Biochemist: Our target is a nucleotidyltransferase domain-containing protein from Bacteria.
Target sequence: MNIEISKTEKAVEIIKEEIESKGLKVIKIILFGSRARGDAKEDSDWDLLVLVNKDIPLKIKKEILSNIYRKVAECEKESFEIVITSEKKFLENKNYIGTLSYEVDKEGILIWK
Starting antibody, heavy and light variable domains: VH: QVQLQQSRAELARPGASVKMSCKASGYNFTRYLMQWVKQRPGQALEWIGYIAPFLGKVKNNQKFKDKATLTADKSSSTAYMQLSSLTSDDSAVYYCARESVLDMYWGQGTTLTVSS VL: DIVLTQSPAILSVTPGDSVSLSCRASQSVDNTLHWYQQRSHESPRLLITYVSNLQSGIPSRFSGNGSGTDFTLNINSVETEDFGMYFCQQDLYKPFTFGGGTKLEIK

Predicted complex (target, then binder):
């Protein structure tokens, strides 16, 4: 068991609840970045990519993210970086070197579906 | 060269239990989900559930909640499915399938026959 | 549960024909619809994800389109290796569900 991944469990539940409260569906949640590569330091962020079923207007995305960060900060000591994108946009960008989608496709860990 | 080697065909009596295995090689077992799917002859495939070995989390189709128990052993890179209280409706081919972010790799299937 | 209805159940064709296979969902699954091929005595093989994204190693004669509730798998100029079962799958809503399949067979 990788003990570091268990630290994401509360954040994952908050993410699902906030997104679904807006009538959207979470498709997948993927861990990426240094925690996924295995080269993280103790104070490294937990980088989470959240794939959703539809494109989200920027105003709504900002509201969702603000609520998520507030609630996560109330119950977790870990630092999180959360990116929300649609599955369509993720697929469009996965082959472009240097994009987040490319990085996640290469090294991501699928932690929720 | 991803491989999923499923256990041998099983013959069982009604009321018994069986435990099938799906041994993974050629990839990091804990990075991906392991799906389980049932296929009866001439019928649609049915999703049983998955295990996320990294977290030790299981998600079941409610239909199979009391029928199938999913586990994994990280040290042997093996996923298991136990089917309980067998009936003739449990006769099927059972597949494990590894799900990555964008891809799906299927095992060869394990045939279960439940006969009186 | 979301029911995926495939038609026709059986499609008999001659190699070289072009065909379209239908999948209809009982409610919208947006674009979260995937296509599999299963040849006789083989495991399923993923062909297309998210309606139209062709998987690596799948010939370009396969394509998909649709959205919401109505989806189509197209095979342009069927080859002998293409005969077998084809089924759609949705994984937007749990439980994830599969269509009953279309058998593509030689005329």
């Amino acid at each position: 068991m990788n003990i570091e991944i268990s630290k994401t469990e509360k954040a994952v539940e908050i993410i699902k609840e906030e997104i679904e409260s807006k009538g959207l569906k979470v498709i997948k949640i993927i861990l990426f970045g240094s925690r996924a590569r295995g080269d993280a330091k103790e104070d490294s962020d937990w980088d989470l990519l959240v794939l959703v079923n539809k494109d989200i207007p920027l105003k709504i995305k900002k509201e969702i993210l603000s609520n998520i960060y507030r609630k996560v900060a109330e119950c977790e000591k870990e630092s999180f970086e959360i990116v929300i994108t649609s599955e369509k946009k993720f697929l469009e960008n996965k082959n472009y070197i240097g994009t987040l989608s490319y990085e996640v496709d290469k090294e991501g860990i699928l932690i929720w579906k | 060269q991803v491989q999923l080697q499923q256990s041998r065909a099983e013959l069982a009596r009604p009321g018994a239990s069986v435990k099938m295995s799906c041994k993974a090689s050629g990839y990091n077992f804990t990075r991906y989900l392991m799906q389980w799917v049932k296929q009866r002859p001439g019928q649609a495939l049915e999703w049983i559930g998955y295990i996320a070995p990294f977290l030790g989390k299981v998600k079941n189709n409610q239909k199979f909640k009391d029928k199938a128990t999913l586990t994994a052993d990280k040290s042997s890179s093996t996923a298991y499915m136990q089917l309980s209280s067998l009936t003739s409706d449990d006769s099927a081919v059972y597949y494990c399938a590894r799900e990555s972010v964008l891809d799906m790799y299927w095992g060869q299937g394990t045939t279960l026959t439940v006969s009186s | 549960d979301i029911v995926l209805t495939q038609s026709p159940a059986i499609l008999s064709v001659t190699p070289g024909d072009s065909v379209s296979l239908s999948c209809r969902a009982s409610q919208s699954v947006d674009n979260t619809l995937h296509w599999y091929q299963q040849r006789s005595h083989e495991s399923p093989r993923l062909l297309i994800t998210y309606v139209s994204n062709l998987q690596s190693g799948i010939p370009s004669r396969f394509s998909g389109n649709g959205s919401g509730t109505d989806f189509t798998l197209n095979i342009n100029s069927v080859e002998t290796e293409d005969f077998g079962m084809y089924f759609c799958q949705q994984d937007l809503y749990k439980p994830f569900t599969f269509g009953g399949g279309t058998k593509l067979e030689i005329k």
Everything we say about structure or binding is computed, and none of it has been measured. Residues are numbered sequentially along each chain. Step 1 combines four mutations: heavy arginine 31 to lysine, heavy leucine 33 to phenylalanine, heavy leucine 102 to lysine and light aspartate 30 to valine. Arg31's side chain hydrogen-bonds to the backbone of the target's Ala36 and Glu107, Leu33 rests against Leu110 and Lys113, Leu102 against Phe90, Leu91 and Lys94, and light Asp30 hydrogen-bonds to Asn53. How does this binder compare with the starting design?

Structural biologist: Its predicted binding is comparable, so the starting design remains the current lead. Phe33 adds contacts with the target's Ile111 and Trp112, but Lys31 loses both side-chain hydrogen bonds, Lys102 shifts to Asp105, and light Val30 only grazes Asn53. The gains and losses may offset each other.

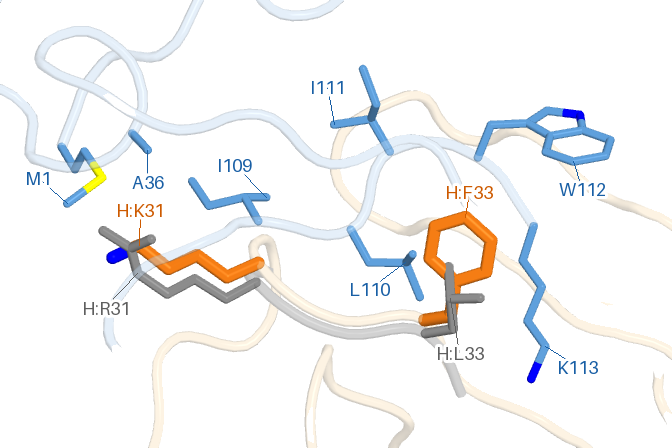
Close-up of heavy arginine 31 to lysine and leucine 33 to phenylalanine, with old side chains gray, new ones orange and target residues blue, including Ile109, Leu110, Trp112 and Lys113. Here and below, any dashes link polar atoms that lie close in one sampled model; the description keeps to bonds found in a majority of the models.

Biochemist: Step 2: heavy tyrosine 50 to serine, with light phenylalanine 96 to valine. Both aromatic rings rest against the target's Lys113, and Tyr50's side chain also hydrogen-bonds to that residue's backbone. Do these mutations improve complementarity at the interface?

Structural biologist: No, predicted binding worsens, and the lead stands. Neither new residue keeps a steady contact with the target. Both are probably too small to replace the aromatic cover over Lys113.

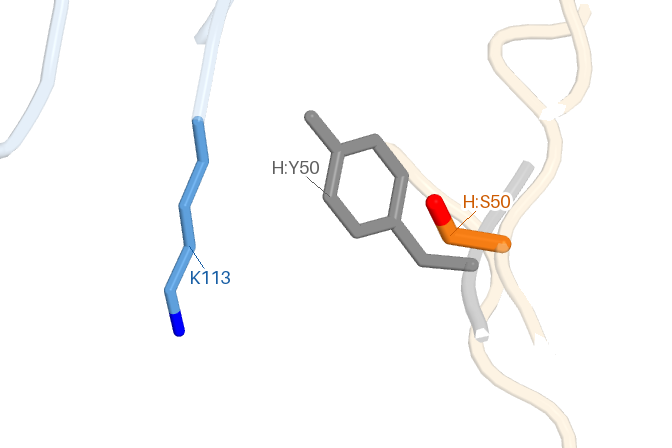
Close-up of heavy tyrosine 50 to serine, with the target's Lys113.

Biochemist: Step 3: heavy leucine 33 to tyrosine, heavy phenylalanine 54 to aspartate and light leucine 92 to serine. Leu33 touches the target's Leu110 and Lys113, Phe54 touches Asn2 and Ile5, and light Leu92 touches Lys25. Does this set strengthen the binder's hold?

Structural biologist: No, binding is predicted to be far weaker, so the lead is unchanged. The model doesn't settle on a reliable placement, so no new contacts can be read from it. One plausible contributor is Asp54, which puts a charge where an aromatic ring had met apolar Ile5.

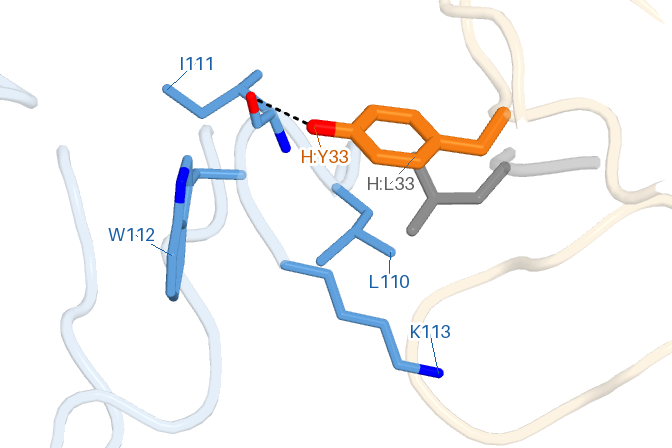
Close-up of heavy leucine 33 to tyrosine, with the target's Leu110, Ile111, Trp112 and Lys113.

Biochemist: Step 4: heavy leucine 55 to valine, heavy lysine 57 to threonine and light asparagine 53 to histidine. Leu55 touches the target's Ile5, Lys57 forms a salt bridge with Glu9, and light Asn53 lies against Leu91. Would this variant hurt the binder's grip?

Structural biologist: No, the grip is predicted to improve, and this becomes the current lead. Val55 now meets the target's Ile111, Thr57 meets Ile5, and light His53 stays on Leu91. The Glu9 salt bridge is lost, so it seems dispensable here. Closer apolar contact may compensate, though the three mutations can't be separated.

Biochemist: Step 5: heavy threonine 30 to isoleucine and heavy serine 100 to glycine. Thr30 sits at the edge of the target's Ile109, and Ser100 lies lightly near Lys28 and Leu110. Weaker or stronger?

Structural biologist: Stronger, by prediction, and both mutations carry forward in the new lead. Ile30 stays marginal, while Gly100's backbone now hydrogen-bonds to the target's Lys28. Having no side chain may help glycine make that approach.

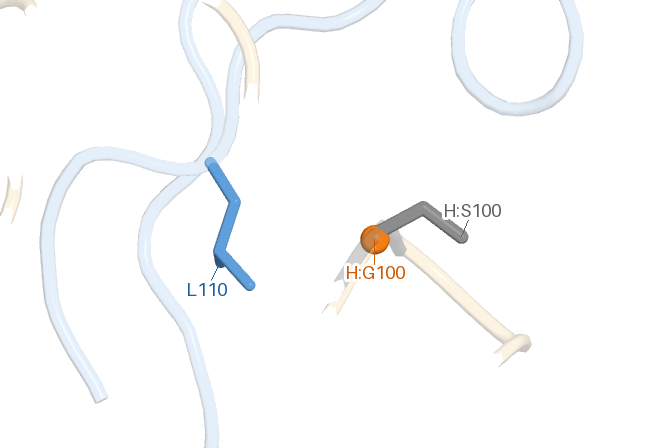
Close-up of heavy serine 100 to glycine, with the target's Leu110.

Biochemist: Step 6: heavy leucine 102 to phenylalanine and light aspartate 30 to glutamine. Leu102 lies against the target's Phe90, Leu91 and Lys94, and light Asp30 hydrogen-bonds to Asn53. How does the binder compare with the current lead?

Structural biologist: It is predicted to bind worse, so the lead stays. Yet Phe102 touches the same three residues, and light Gln30 keeps the hydrogen bond to Asn53. The contacts at these two positions don't explain the drop.

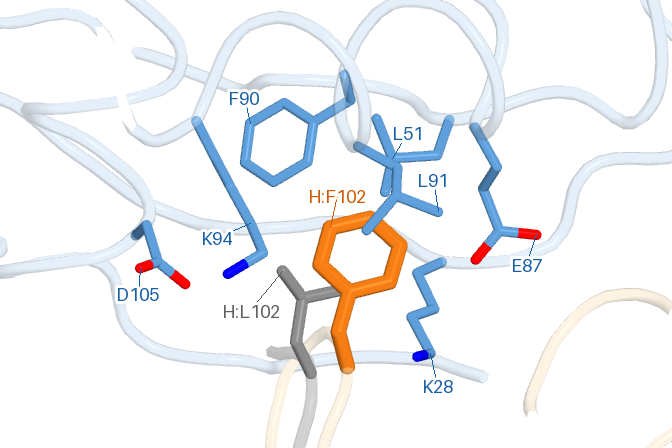
Close-up of heavy leucine 102 to phenylalanine, with the target's Phe90, Leu91 and Lys94.

Biochemist: Step 7: heavy arginine 31 to tyrosine, heavy alanine 52 to threonine and heavy glycine 56 to serine. Arg31 hydrogen-bonds to the backbone of the target's Ala36 and Glu107 and rests on Ile109. Ala52 and Gly56 only brush Ile111 and Ile5. Does complementarity improve?

Structural biologist: No, predicted binding worsens, and the lead holds. Tyr31 touches the target's Ile5 and Ile109 but loses both hydrogen bonds, while Thr52 and Ser56 make no steady contact. Tyrosine also lacks the positive charge that may suit a site near Glu107.

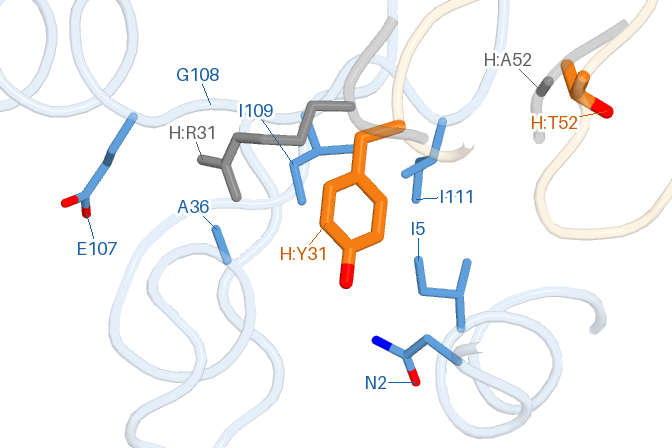
Close-up of heavy arginine 31 to tyrosine and alanine 52 to threonine, with the target's Ile5, Ala36, Glu107, Ile109 and Ile111.

Biochemist: Step 8: heavy threonine 57 to serine, with light aspartate 30 to proline, aspartate 91 to serine and lysine 94 to methionine. Thr57 grazes the target's Ile111. In the light chain, Asp30 hydrogen-bonds to Asn53, Asp91 forms a salt bridge with Lys113, and Lys94's side chain hydrogen-bonds to the backbone of Lys113. Does this strengthen the hold?

Structural biologist: No, binding is predicted to get weaker, and the lead is kept. Ser57 still grazes Ile111, and the three new light-chain residues make only slight contact with the target. Losing the opposite charge facing Lys113 is a likely part of the cost.

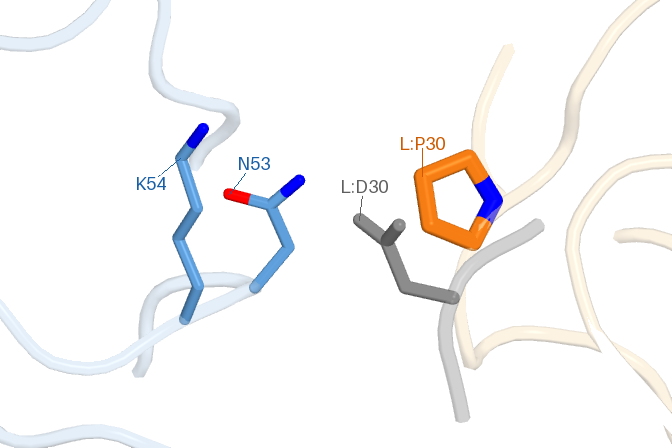
Close-up of light aspartate 30 to proline, with the target's Asn53 and Lys54.

Biochemist: Step 9: heavy leucine 33 to glycine and heavy valine 101 to serine. Leu33 covers the target's Leu110 and Lys113. Val101 rests against Ile30 and Phe90, and its backbone hydrogen-bonds to Lys28. Would this variant hurt the grip?

Structural biologist: Yes, it is predicted to weaken binding, so the lead stays. Gly33 just reaches Leu110. Ser101 gains a hydrogen bond to the target's Asp105 but loses Ile30 and the backbone bond to Lys28. Both mutations remove apolar surface, which probably matters here.

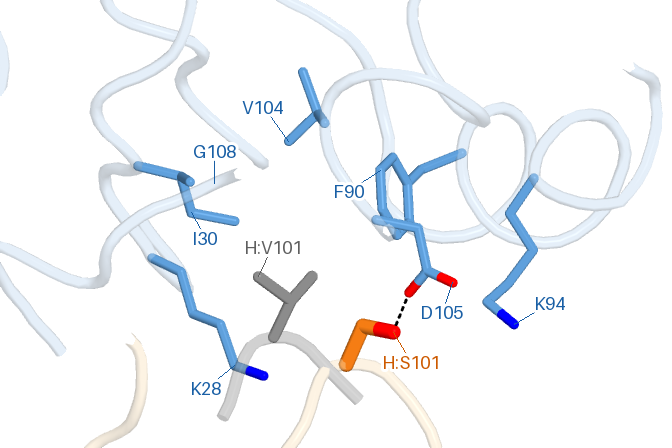
Close-up of heavy valine 101 to serine, with the target's Lys28, Ile30, Phe90 and Asp105.

Biochemist: Step 10: heavy arginine 31 to glycine, heavy tyrosine 50 to valine, heavy leucine 102 to histidine and light tyrosine 50 to aspartate. Arg31 and heavy Tyr50 have the contacts already described, Leu102 lies on the target's Phe90, Leu91 and Lys94, and light Tyr50 touches Ile27, Glu87 and Leu91. Weaker or stronger?

Structural biologist: Weaker, by prediction, and the lead is unchanged. His102 keeps its neighbors and adds Glu87, but Gly31 retains only a backbone link to Leu110, and Val50 has no steady contact. Light Asp50 sits near the target's Glu87, where like charges should repel.

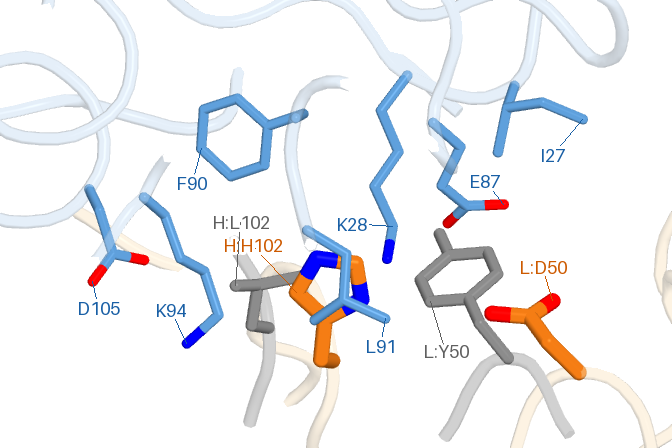
Close-up of heavy leucine 102 to histidine and light tyrosine 50 to aspartate, with the target's Glu87, Phe90, Leu91 and Lys94.

Biochemist: Step 11: heavy glycine 56 to glutamine and heavy leucine 102 to glutamate. Gly56 skims the target's Ile5, and Leu102 touches Phe90, Leu91 and Lys94. How does it compare with the current lead?

Structural biologist: Predicted binding is comparable, so the lead remains. Gln56 rests more fully on Ile5. Glu102 gives up Phe90 but forms a salt bridge with the target's Lys94, a charge pairing that may repay the lost apolar contact.

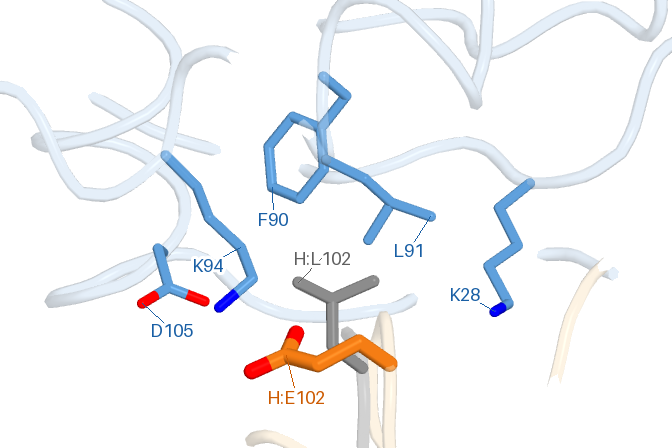
Close-up of heavy leucine 102 to glutamate, with the target's Phe90, Leu91 and Lys94.

Biochemist: Step 12: heavy arginine 31 to lysine, heavy phenylalanine 54 to tyrosine, heavy valine 101 to isoleucine and light lysine 94 to serine. Arg31 and Val101 are as before. Phe54 now touches the target's Glu4, Leu31 and Ile109, with a backbone hydrogen bond to Asn2, and light Lys94 hydrogen-bonds to the backbone of Lys113. Do these mutations improve complementarity?

Structural biologist: Yes, predicted binding improves, and all four carry forward in the new lead. Lys31 hydrogen-bonds to the backbone of the target's Lys106, Tyr54 keeps Phe54's contacts, and Ile101 adds Val104. Light Ser94 has no steady contact. Isoleucine's extra bulk may help fill the apolar patch, but no variant isolates its effect.

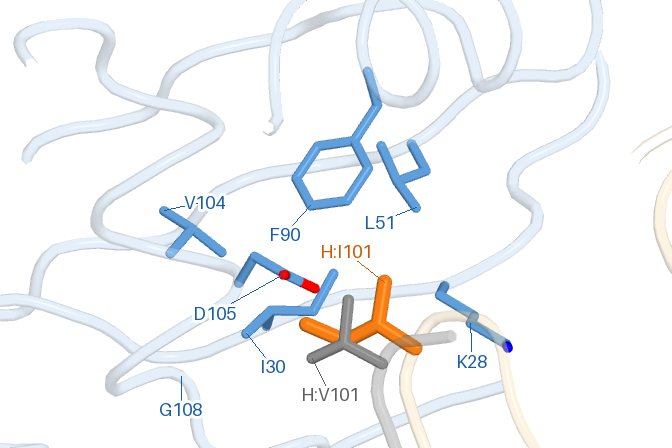
Close-up of heavy valine 101 to isoleucine, with the target's Lys28, Ile30, Phe90 and Val104.

Biochemist: Step 13: heavy tyrosine 54 to phenylalanine and heavy valine 55 to leucine. Tyr54 touches the target's Glu4, Leu31 and Ile109, and Val55 touches Glu4, Ile5 and Ile111. Does this strengthen the hold?

Structural biologist: No, binding is predicted to stay roughly where it was, and so does the lead. Phe54 keeps Leu31 and Ile109, and Leu55 keeps Ile5 and Ile111. The side chains remain apolar or aromatic, which probably explains the tolerance.

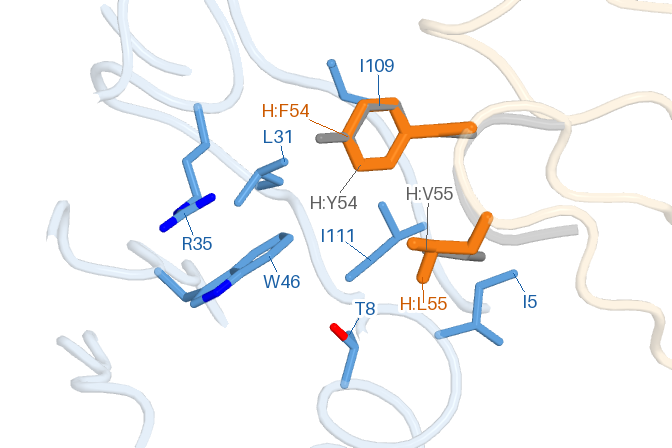
Close-up of heavy tyrosine 54 to phenylalanine and valine 55 to leucine, with the target's Ile5, Leu31, Ile109 and Ile111.

Biochemist: Step 14: heavy tyrosine 54 to phenylalanine again, now with heavy threonine 57 to serine and heavy leucine 102 to phenylalanine. Tyr54 is as just described, Thr57 rests on the target's Ile5, and Leu102 on Phe90, Leu91 and Lys94. Would this hurt the grip?

Structural biologist: No, binding is predicted to hold steady, and the lead stays. Phe54 keeps Leu31 and Ile109 and adds Ile3, Ser57 makes light contact with Ile5 and Ile111, and Phe102 keeps all three neighbors. An aromatic ring at 54 again appears sufficient.

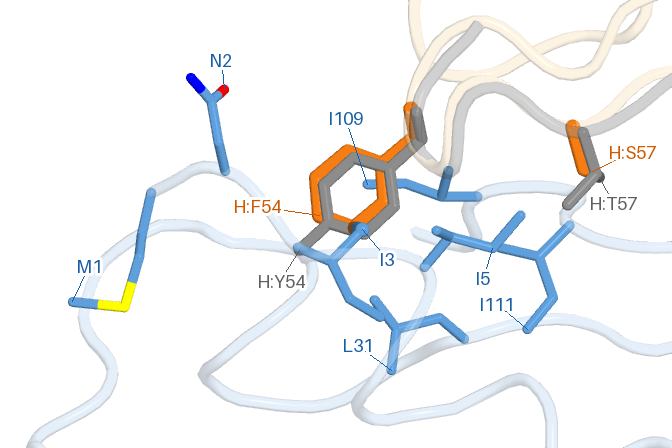
Close-up of heavy tyrosine 54 to phenylalanine and threonine 57 to serine, with the target's Ile3, Ile5, Leu31, Ile109 and Ile111.

Biochemist: Step 15: heavy leucine 33 to proline, tyrosine 54 to phenylalanine, valine 55 to proline and glutamate 99 to aspartate. Leu33, Tyr54 and Val55 have their usual contacts, and Glu99 forms salt bridges with the target's Lys28 and Lys113. Weaker or stronger?

Structural biologist: Far weaker, by prediction, so the lead is kept. Pro33 loses Lys113, Pro55 loses all steady contact, and Phe54 moves to Met1, Asn2, Ile3 and Ile5. Asp99 keeps only the Lys113 salt bridge, perhaps because its side chain is shorter. Phe54 was tolerated twice before, so suspicion falls on the other three.

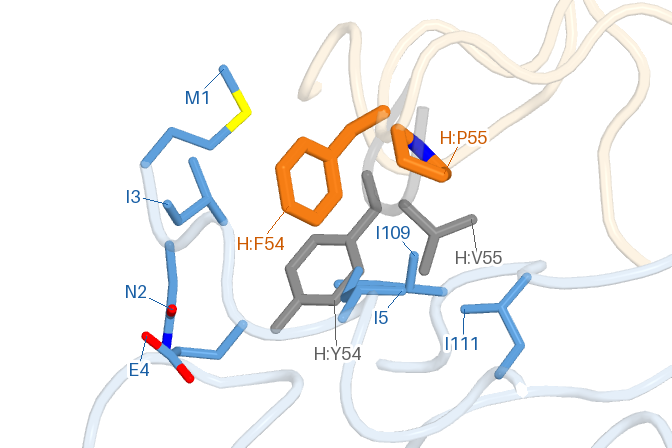
Close-up of heavy tyrosine 54 to phenylalanine and valine 55 to proline, with the target's Met1, Asn2, Ile3, Ile5 and Ile111.

Biochemist: Step 16: heavy tyrosine 54 to lysine, glycine 100 to aspartate and leucine 102 to isoleucine. Tyr54 touches the target's Glu4, Leu31 and Ile109, Gly100's backbone hydrogen-bonds to Lys28, and Leu102 has its usual three neighbors. How does it compare with the current lead?

Structural biologist: It is predicted to bind far worse, and the lead stands. Lys54 gains a salt bridge with Glu4 but loses Leu31. Asp100 loses the backbone bond to Lys28, while Ile102 keeps its contacts. The new charge pairing probably can't repay the lost aromatic and backbone contacts.

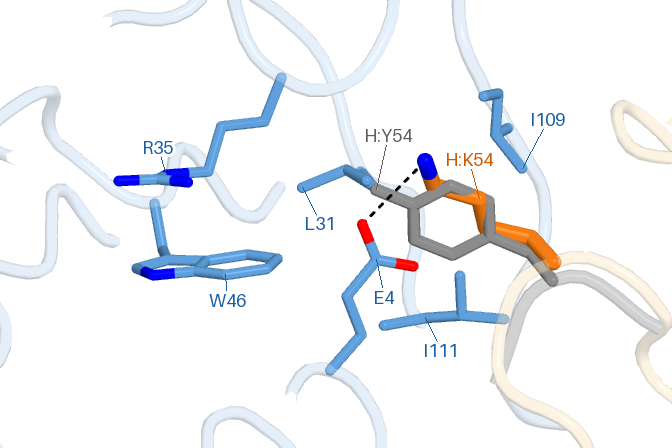
Close-up of heavy tyrosine 54 to lysine, with the target's Glu4, Leu31 and Ile109.

Biochemist: Step 17: heavy leucine 33 to threonine, tyrosine 50 to phenylalanine, tyrosine 54 to lysine and glycine 100 to alanine. Leu33 and Tyr50 both touch the target's Lys113, and Tyr54 and Gly100 are as in the previous step. Does complementarity improve?

Structural biologist: No, predicted binding worsens greatly, so the lead is unchanged. The binder has no dependable modelled placement, so its new contacts are unknown. Replacing apolar Leu33 and aromatic Tyr54 with polar or charged residues may contribute.

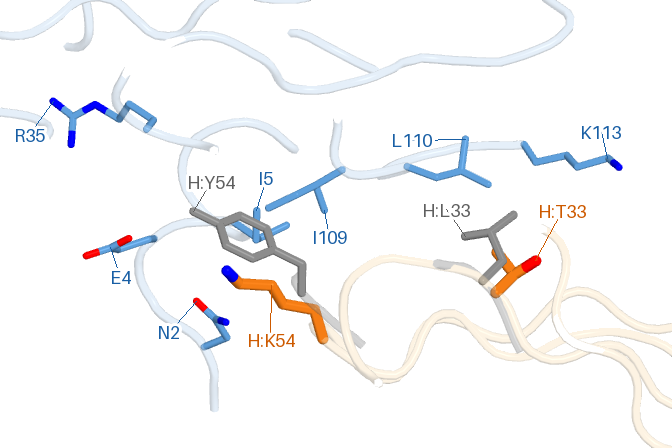
Close-up of heavy tyrosine 54 to lysine and leucine 33 to threonine, with the target's Glu4, Ile109, Leu110 and Lys113.

Biochemist: Step 18: heavy leucine 33 to glycine, glycine 56 to lysine and glutamate 99 to threonine, with light phenylalanine 96 to tyrosine. Leu33 covers the target's Leu110 and Lys113, Gly56 skims Asn2, Glu99 forms salt bridges with Lys28 and Lys113, and light Phe96 rests on Lys113. Does this strengthen the hold?

Structural biologist: No, binding is predicted to be far weaker, and the lead stays. Light Tyr96 gains a hydrogen bond to the backbone of Lys113, but Gly33 and Lys56 make only slight contact. Thr99 still touches Lys113 without either salt bridge, and losing that negative charge between two lysines is a likely cost.

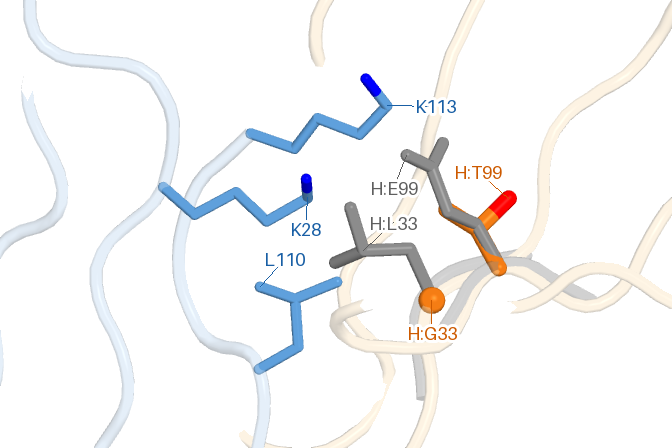
Close-up of heavy glutamate 99 to threonine and leucine 33 to glycine, with the target's Lys28, Leu110 and Lys113.

Biochemist: Which design is best overall?

Structural biologist: The one from step 12, predicted to bind far better than the starting design.
Final antibody, heavy and light variable domains: VH: QVQLQQSRAELARPGASVKMSCKASGYNFIKYLMQWVKQRPGQALEWIGYIAPYVGTVKNNQKFKDKATLTADKSSSTAYMQLSSLTSDDSAVYYCAREGILDMYWGQGTTLTVSS VL: DIVLTQSPAILSVTPGDSVSLSCRASQSVDNTLHWYQQRSHESPRLLITYVSHLQSGIPSRFSGNGSGTDFTLNINSVETEDFGMYFCQQDLYSPFTFGGGTKLEIK

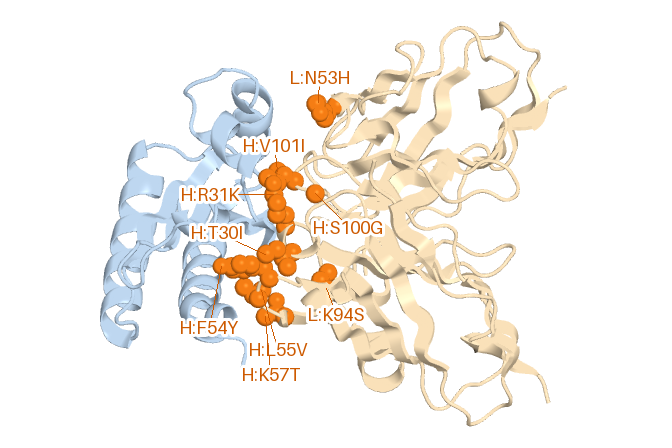
The whole final complex, with the target pale blue, the binder pale orange and the side chains that differ from the start as orange spheres.

Biochemist: So what does this target want from a binder?

Structural biologist: The predictions favor an apolar heavy-chain core with well-placed charges around it. Most mutations came in groups, so these are leanings.

At heavy 33, keep leucine. Phenylalanine was tolerated, but tyrosine, glycine, proline and threonine appeared only in losing sets. Heavy 54 favors tyrosine or phenylalanine over aspartate or lysine, and heavy 55 favors valine or leucine over proline. Heavy 101 favors valine or isoleucine over serine.

Tyrosine at heavy 50 looks valuable beside the target's Lys113, since every replacement fell in a losing set. Heavy 31 favors lysine or arginine over tyrosine or glycine. Glutamate at heavy 99 suits the target's Lys28 and Lys113, and light Asp91 also pairs with Lys113. Glycine at heavy 100 goes with the backbone bond to Lys28, and both aspartate and alanine there came with large losses.

Heavy 102 is more forgiving: lysine, glutamate and phenylalanine each held steady in at least one set, though phenylalanine also appeared in a losing one. In the light chain, keep aromatic residues at 50 and 96, and avoid an acid at 50, near the target's Glu87. Light 94 can apparently do without its contact.

Above all, avoid trading apolar or aromatic cover for a lone new polar contact. In these predictions, that exchange rarely pays.